Side-chain swaps in a minibinder against a cyclic nucleotide-binding domain-containing protein

The surface that the binder covers on its target, a cyclic nucleotide-binding domain-containing protein, centres on an exposed β-strand bordered by loops and parts of helices. It mixes acidic and basic side chains with a few nonpolar ones.

Target sequence: MASVRDDVIPTLEKSSLFAGMSRDQIRAAADRFDDSTYLAGHGVLKEGLSGPDFFIILEGNADVIVDGNVVHHLAPGDFFGEVAALDGKDRTASIKATTRLRCLTLGDGSFRRFLIENPIIAVNLLPEIVRRFRSVAPHAQPAQGGEKAG

Starting minibinder, 93 residues: MKMKLEIEADEPYEVIVIDKDGNVIRREKPKGDNSIEFDAEDVSSFVIIPPPNKETPEEIKKKYPPVIRFGDLRVYIPPDFKNMVIRLKRIRR

Structure prediction before any mutation:
Amino acid sequence: MASVRDDVIPTLEKSSLFAGMSRDQIRAAADRFDDSTYLAGHGVLKEGLSGPDFFIILEGNADVIVDGNVVHHLAPGDFFGEVAALDGKDRTASIKATTRLRCLTLGDGSFRRFLIENPIIAVNLLPEIVRRFRSVAPHAQPAQGGEKAG
Amino acid sequence: MKMKLEIEADEPYEVIVIDKDGNVIRREKPKGDNSIEFDAEDVSSFVIIPPPNKETPEEIKKKYPPVIRFGDLRVYIPPDFKNMVIRLKRIRR
Repeated sequence: MASVRDDVIPTLEKSSLFAGMSRDQIRAAADRFDDSTYLAGHGVLKEGLSGPDFFIILEGNADVIVDGNVVHHLAPGDFFGEVAALDGKDRTASIKATTRLRCLTLGDGSFRRFLIENPIIAVNLLPEIVRRFRSVAPHAQPAQGGEKAG
Repeated sequence: MKMKLEIEADEPYEVIVIDKDGNVIRREKPKGDNSIEFDAEDVSSFVIIPPPNKETPEEIKKKYPPVIRFGDLRVYIPPDFKNMVIRLKRIRR
């Protein structure tokens, strides 16, 4: 019997979010998501707008855009939308599909509940958030490097 | 299994629903957002067509890969569309 989500497992197994999970655990987690497809060029998320949805890329590529500049390239297995999904505030970046983009989408403000139900994913998420913070934010309240030298 | 295909669009289109035997069982011409509830056991594919389009569903399926693959279900959209979003959801209580 084929699970309706069996086609996504190879992609999710490569994602750092699902590190250490069995295929059955990944399948169960994926069942919480909807499947969404965006055409190339579509603005999936807009910086400054609200929205609680969390996304994992299954197919295609997207750019992360902050203040009009591309700051990251996203590929299958990557995630986005986590900041607003976690803190309930406005989106901190725009996400633009550079190809047709197929995503698993978790909506309705359910991301926190999803993490409580999947603590391995919550733990795996932390290093990725830290890495993204370091790559975009000025190093530590700029007193360390440039904005507050005095 | 009950499912829902949600389409977000700001332009007209035609949605063709095809059963497991290849027969067209539903044809709609929405002018914008639309939602189609269906039983996964009854449907093999959805083909979304921009008007005016002379291509048959079979020609579209041969020409373009599906944009959604969900179990045996396939959703096809030619690249003519702008700003369209397709969501495939399970219907839960």

The structures and binding effects described here all come from prediction, and none from measurement.

In the starting model, the binder's eighth strand pairs with the target strand running from Asp34 to Tyr38: binder Ile86 and Leu88 form backbone-to-backbone hydrogen bonds with target Thr37 and Asp35, respectively. The binder's sixth strand also meets the target, around Val4, Arg5, Thr37, Arg100 and Arg102. Each step alters the template, meaning the best design so far, and is judged against it.

Step 1. Swapping phenylalanine 70 to tyrosine and lysine 89 to asparagine, within the binding region, is predicted to disfavor binding. In the template, binder Phe70 rests against target Val4 and Arg5, while binder Lys89 lies against target Asp34. Tyrosine adds a hydroxyl to the ring, and asparagine removes a long, positive side chain from beside an acid. The variant cannot be placed reliably on the target, and this step alone does not separate the two effects. Neither swap is kept.

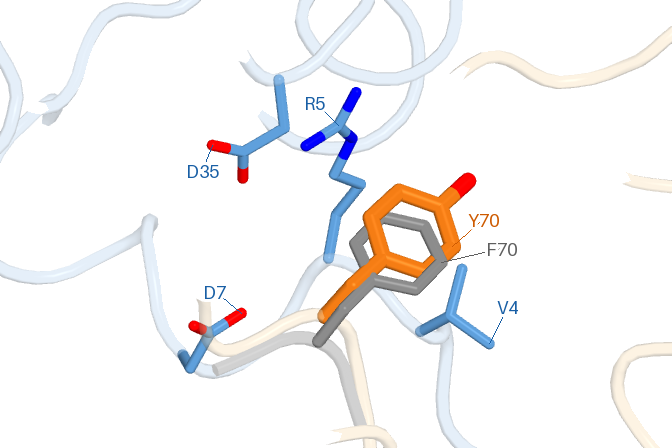
Phenylalanine 70 to tyrosine, with the old side chain in gray, the new one in orange, and target Val4, Arg5, Asp7 and Asp35 in blue. In every panel, a dashed line is a polar contact in that particular model; the text counts only contacts that most of the models share.

Step 2. According to the structural model, swapping isoleucine 86 to tryptophan and lysine 89 to alanine greatly decreases binding. Binder Ile86 pairs with target Thr37 through its backbone, which tryptophan could do in principle. However, β-branched isoleucine favors strand geometry, and a bulky indole may disturb the pairing, while alanine offers target Asp34 little to lie against. Both explanations are inferences, since no dependable complex emerges. The template is unchanged.

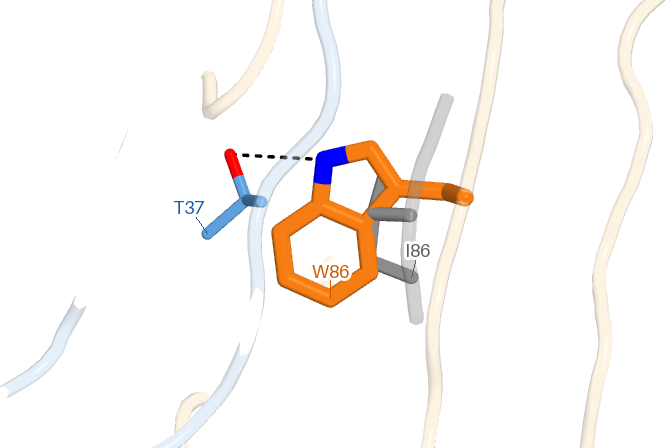
Isoleucine 86 to tryptophan, shown with target Thr37.

Step 3. Changing valine 67 to lysine and phenylalanine 70 to tryptophan is expected to weaken binding severely. Binder Val67, in the sixth strand, makes a backbone hydrogen bond to target Thr37 and nestles against Thr37 and Arg100. Lysine would bring a positive charge near that arginine, and tryptophan may be too large for the space by target Val4 and Arg5. The variant's position is too uncertain to confirm either idea, and it is set aside.

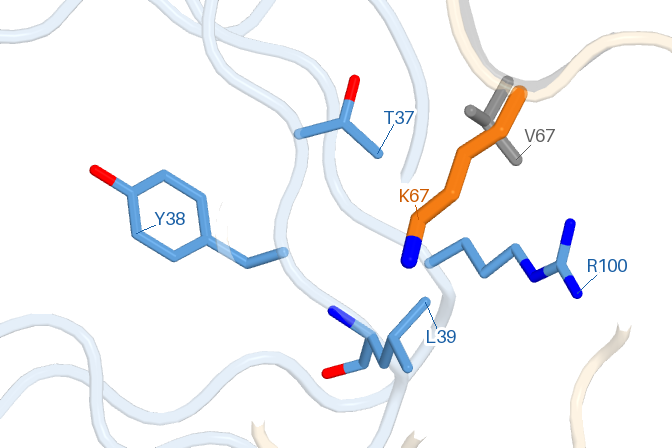
Valine 67 to lysine, with the variant laid onto the earlier design's pose beside target Thr37, Tyr38, Leu39 and Arg100.

Step 4. Benchmarked against the template, the variant with isoleucine 77 to tyrosine and valine 85 to asparagine ranks lower for predicted binding. Binder Ile77 sits in a loop with no lasting target contact, whereas Val85, in the eighth strand, presses against the rings of target Tyr38 and His42. A polar amide plausibly suits those rings less well, although the new contacts are unresolved and the loop swap may also contribute. Both are dropped.

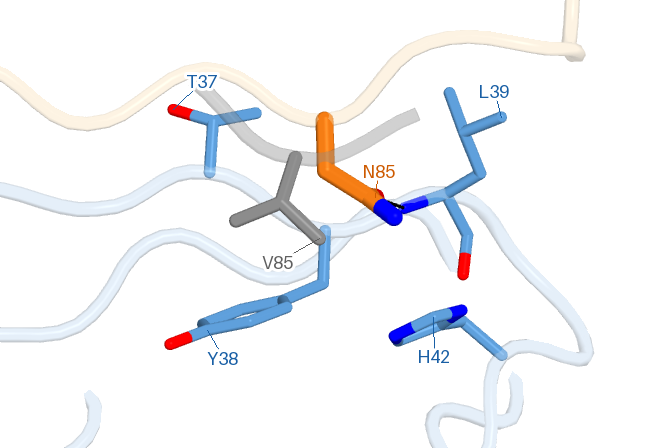
Valine 85 to asparagine, with target Thr37, Tyr38, Leu39 and His42.

Step 5. The binder bearing asparagine 83 to valine and lysine 89 to leucine is predicted to underperform the template. Binder Asn83, in a loop, only grazes target His42, and Lys89 meets target Asp34. Both swaps put nonpolar side chains beside polar partners, which may forfeit hydrogen bonding and charge attraction. No trustworthy arrangement of the complex is available to check this, and the template stands.

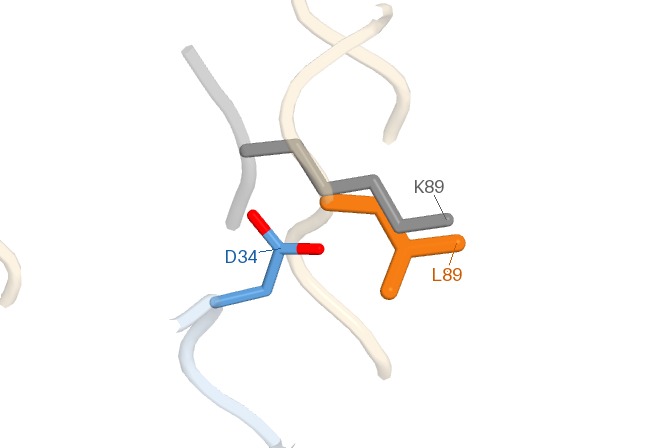
Lysine 89 to leucine, beside target Asp34.

Step 6. Bearing isoleucine 86 to tryptophan and arginine 92 to lysine, the binder is computed to bind far less strongly. Binder Arg92, in the terminal loop, makes only glancing contact with target Asp31, and lysine preserves its charge. The variant has no well-defined placement, but it shares Trp86 with step 2, so suspicion falls on the large ring opposite target Thr37, although that swap is not isolated. Neither change is carried forward.

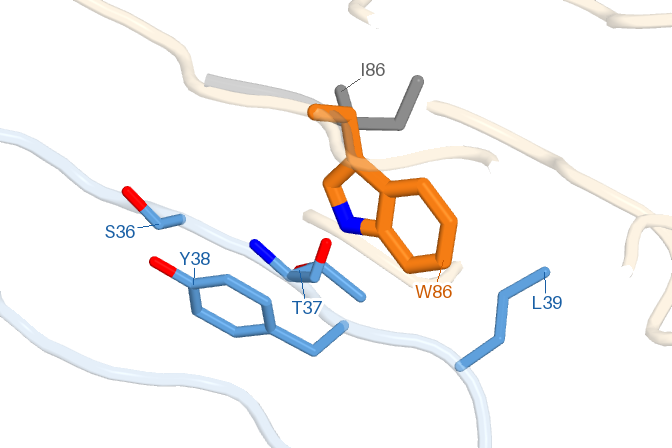
Isoleucine 86 to tryptophan, with the variant superimposed on the earlier design's pose near target Ser36, Thr37, Tyr38 and Leu39.

Step 7. Within the binding region, arginine 69 to histidine together with lysine 89 to arginine is predicted to disfavor binding. Binder Arg69 forms a salt bridge with target Glu59 and a backbone hydrogen bond to target Arg102, whose like charge lies close by. Histidine, shorter and mostly neutral, would ease that repulsion but probably lose the bridge. Arg89 keeps a positive charge for target Asp34, in a bulkier form. The model leaves the new contacts uncertain, and the starting design remains the template.

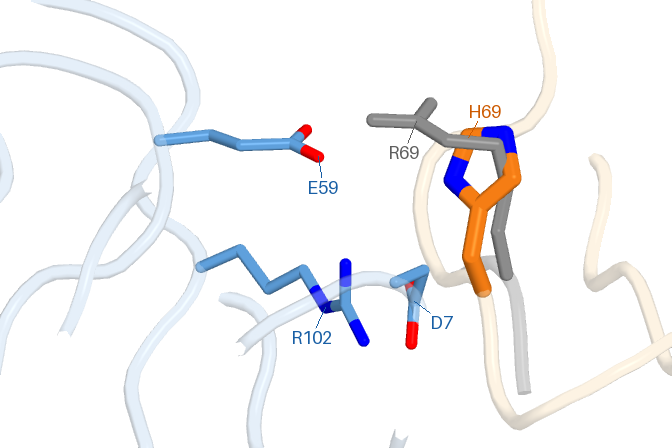
Arginine 69 to histidine, with the variant laid onto the earlier design's pose among target Asp7, Glu59 and Arg102.

Step 8. According to the structural model, phenylalanine 70 to tyrosine on its own increases binding. Binder Tyr70 keeps the ring's contacts with target Val4 and Arg5, and neighbouring Ile68 now settles against target Asp35. The hydroxyl may suit this partly polar patch and allow a small adjustment of the strand. Comparison with step 1 now implicates lysine 89 to asparagine in that earlier loss. The Tyr70 design becomes the template.

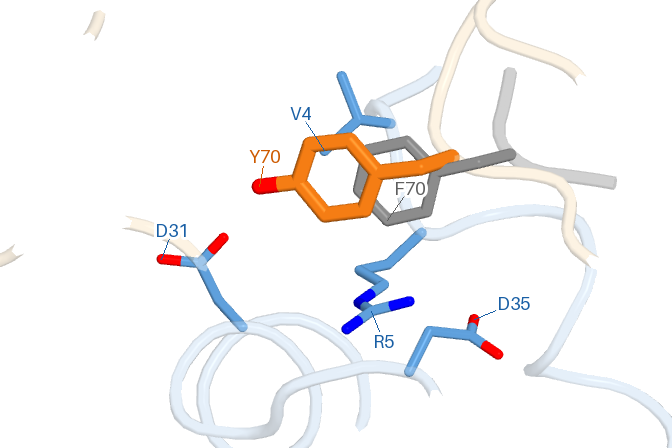
Phenylalanine 70 to tyrosine, with target Val4, Arg5, Asp31 and Asp35.

Step 9. Swapping asparagine 83 to glutamate and arginine 87 to glycine is expected to weaken binding. Binder Glu83 still brushes target His42 and now also Leu39. Binder Arg87 lightly touches target Asp35, Ser36 and Tyr38, and glycine loses the touch on Tyr38. Such small differences explain little. One possibility is that flexible glycine, a poor strand former, loosens the backbone between the pairing residues Ile86 and Leu88. The variant is discarded.

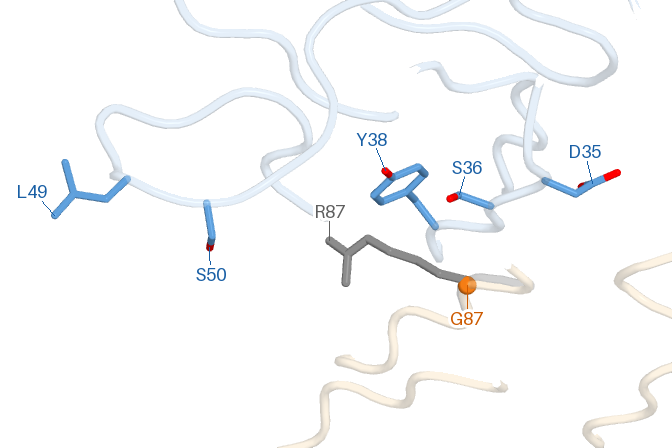
Arginine 87 to glycine, with target Asp35, Ser36, Tyr38, Leu49 and Ser50.

Step 10. Set against the template, the variant with valine 67 to tyrosine and arginine 69 to histidine ranks far lower for predicted binding. Binder Tyr67 still lies against target Thr37 and Arg100 and reaches Leu39, but its backbone hydrogen bond moves from Thr37 to Arg100. Binder Arg69, which in this template forms salt bridges with target Asp7 and Glu59, gives way to a histidine that merely skims Asp7 and Arg102. Binder Ile68 also loses target Asp35, while Tyr70 trades target Arg5 for Asp35. Added bulk and lost charge pairing may together displace the sixth strand. The template is retained.

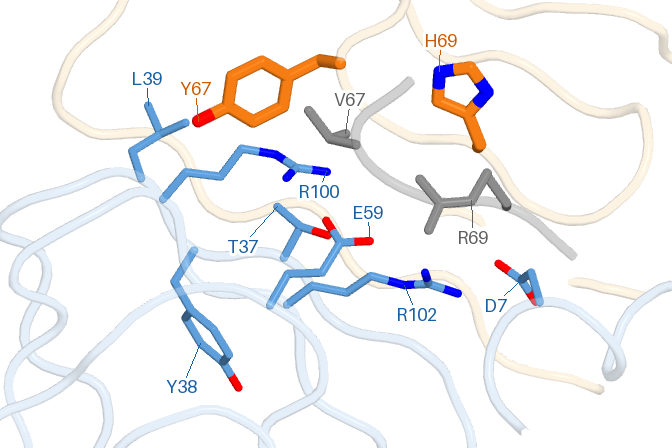
Valine 67 to tyrosine and arginine 69 to histidine, with target residues including Asp7, Thr37, Leu39, Glu59, Arg100 and Arg102.

Step 11. The binder carrying methionine 84 to leucine and isoleucine 86 to tyrosine underperforms the template by a wide margin in the prediction. Binder Met84 leans from a loop onto target Leu39, and leucine preserves its nonpolar character. The variant finds no reliable position, but an aromatic residue opposite target Thr37 again accompanies a large loss, suggesting that position 86 tolerates rings poorly. This pair is not adopted.

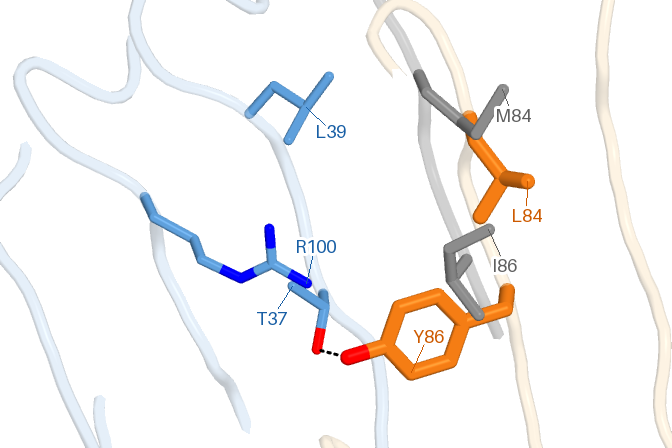
Isoleucine 86 to tyrosine and methionine 84 to leucine, with target Thr37, Leu39 and Arg100.

Step 12. With glycine 32 to glutamate and alanine 40 to tyrosine, the binder is predicted to bind more strongly. Both positions lie in binder loops, and neither engages the target steadily in the template. Glu32 remains uninvolved, but Tyr40 reaches target Val4, which binder Tyr70 also contacts. Fuller burial of that nonpolar side chain is the likeliest explanation, though an indirect effect of Glu32 cannot be excluded. Both swaps enter the template.

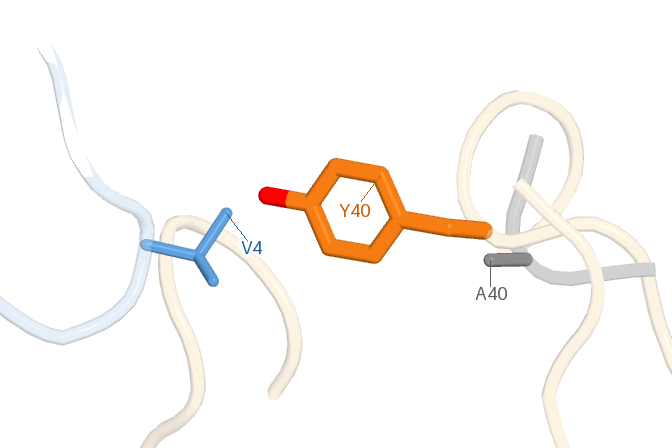
Alanine 40 to tyrosine, beside target Val4.

Step 13. Serine 35 to threonine, with methionine 84 to leucine in the binding region, is predicted to favor binding. Binder position 35, in the fourth strand, has no steady target contact before or after, and Leu84 rests on target Leu39 as methionine does. The contacts therefore do not explain the gain, although threonine's preference for strands might steady the fold. Leu84 is evidently tolerated here, which adds to the suspicion of Tyr86 in step 11. Both swaps are carried forward.

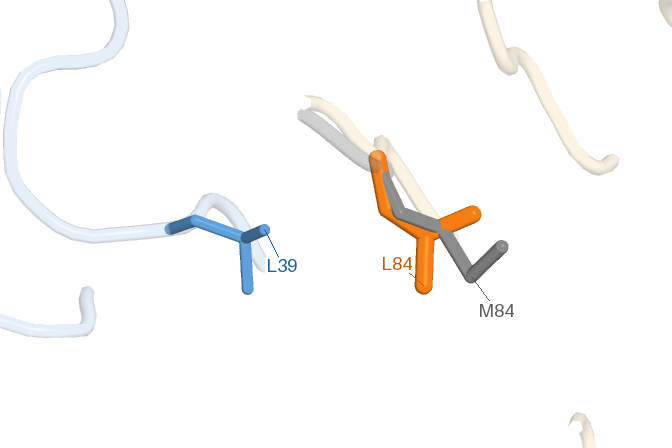
Methionine 84 to leucine, beside target Leu39.

Step 14. According to the structural model, isoleucine 77 to leucine combined with aspartate 80 to glycine increases binding. Binder Leu77 grazes target Leu39 just as isoleucine does, and position 80 makes no persistent contact in either form. With no visible cause at the interface, one can only suppose that glycine's flexibility or leucine's different branching helps this loop settle. The variant becomes the template.

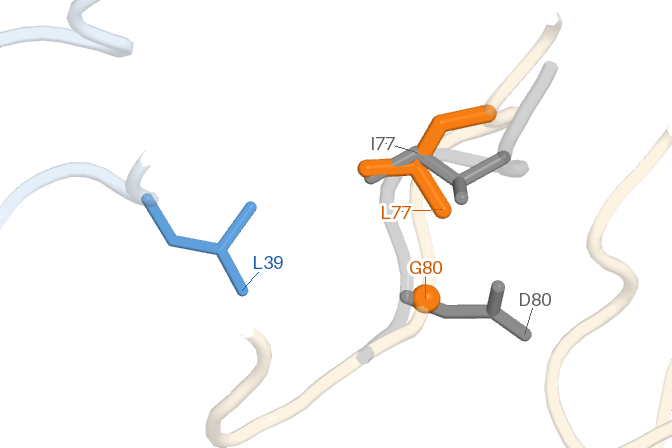
Isoleucine 77 to leucine and aspartate 80 to glycine, with target Leu39.

Step 15. Swapping lysine 62 to glutamate and leucine 84 back to methionine is expected to leave binding about as it is. Binder position 62, in the helix, has no steady target contact with either charge. Met84 replaces leucine's firm contact on target Leu39 with light touches on Thr37, Tyr38 and Leu39. Either nonpolar residue seems acceptable, which cautions against crediting step 13 to leucine alone. The template keeps Lys62 and Leu84.

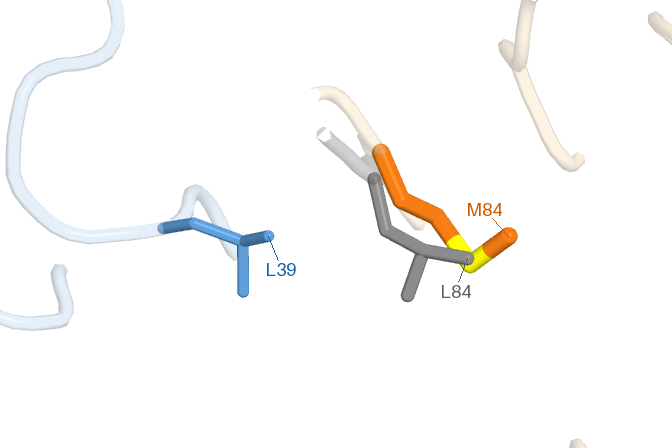
Leucine 84 to methionine, beside target Leu39.

Step 16. Benchmarked against the template, the variant with arginine 69 to glutamate and arginine 90 to tyrosine ranks far lower for predicted binding. Binder position 69 keeps its backbone hydrogen bond to target Arg102, but glutamate places a negative charge near target Asp7. Binder Tyr90 loses arginine's backbone hydrogen bond to target Asp34 and only skims Asp31 and Asp34. Binder Arg92 gains packing and a hydrogen bond with target Arg32, evidently without compensating. Repulsion, a loosened strand end, or both may be responsible. Neither swap is kept.

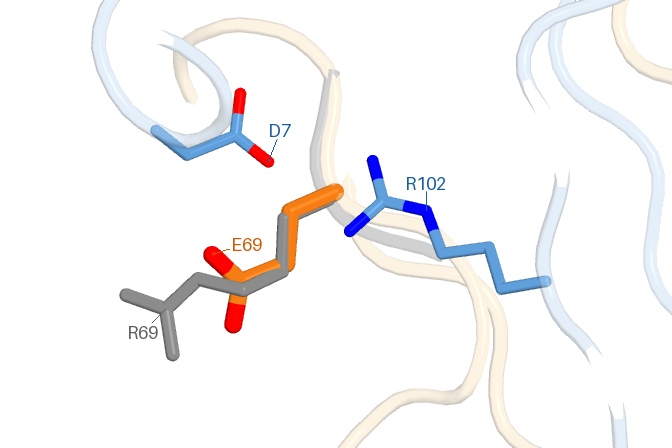
Arginine 69 to glutamate, with target Asp7 and Arg102.

The best design overall is the template from step 14. Its predicted binding is far better than that of the start, and its interface is modelled with confidence. It carries Glu32, Thr35, Tyr40, Tyr70, Leu77, Gly80 and Leu84.

Final sequence: MKMKLEIEADEPYEVIVIDKDGNVIRREKPKEDNTIEFDYEDVSSFVIIPPPNKETPEEIKKKYPPVIRYGDLRVYLPPGFKNLVIRLKRIRR

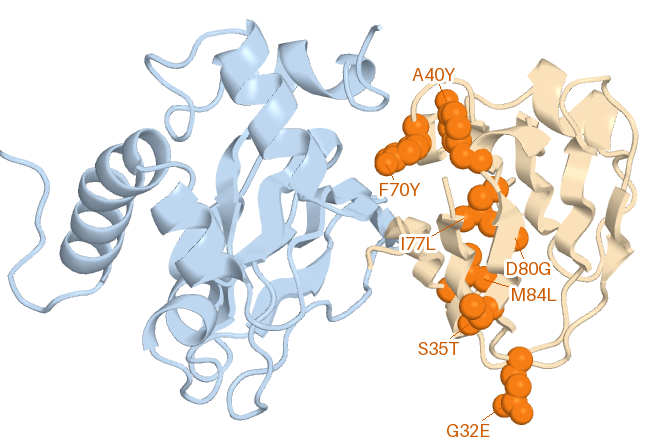
The whole final complex, with the target in pale blue, the binder in pale orange, and side chains that differ from the start as orange spheres.

The predictions favor a binder that preserves the strand pairing, with Ile86 and Leu88 bonded to the backbone of target Thr37 and Asp35, and Arg90 hydrogen-bonded to target Asp34. Compact, β-branched side chains appear to suit binder positions 67, 85 and 86, around target Thr37 and Tyr38. At the margins, the models favor tyrosines at binder positions 40 and 70 over target Val4, and leucine or methionine at 84 against target Leu39. Arginine appears preferable at binder position 69, near target Asp7 and Glu59, although its salt bridges are absent from the final model, and lysine at 89, beside target Asp34.

The evidence on what to avoid comes from paired swaps and is correspondingly less certain. The predictions count against aromatic residues at binder position 86, long or bulky ones at 67, asparagine at 85, glycine within the pairing strand, histidine or glutamate at 69, and replacement of Lys89.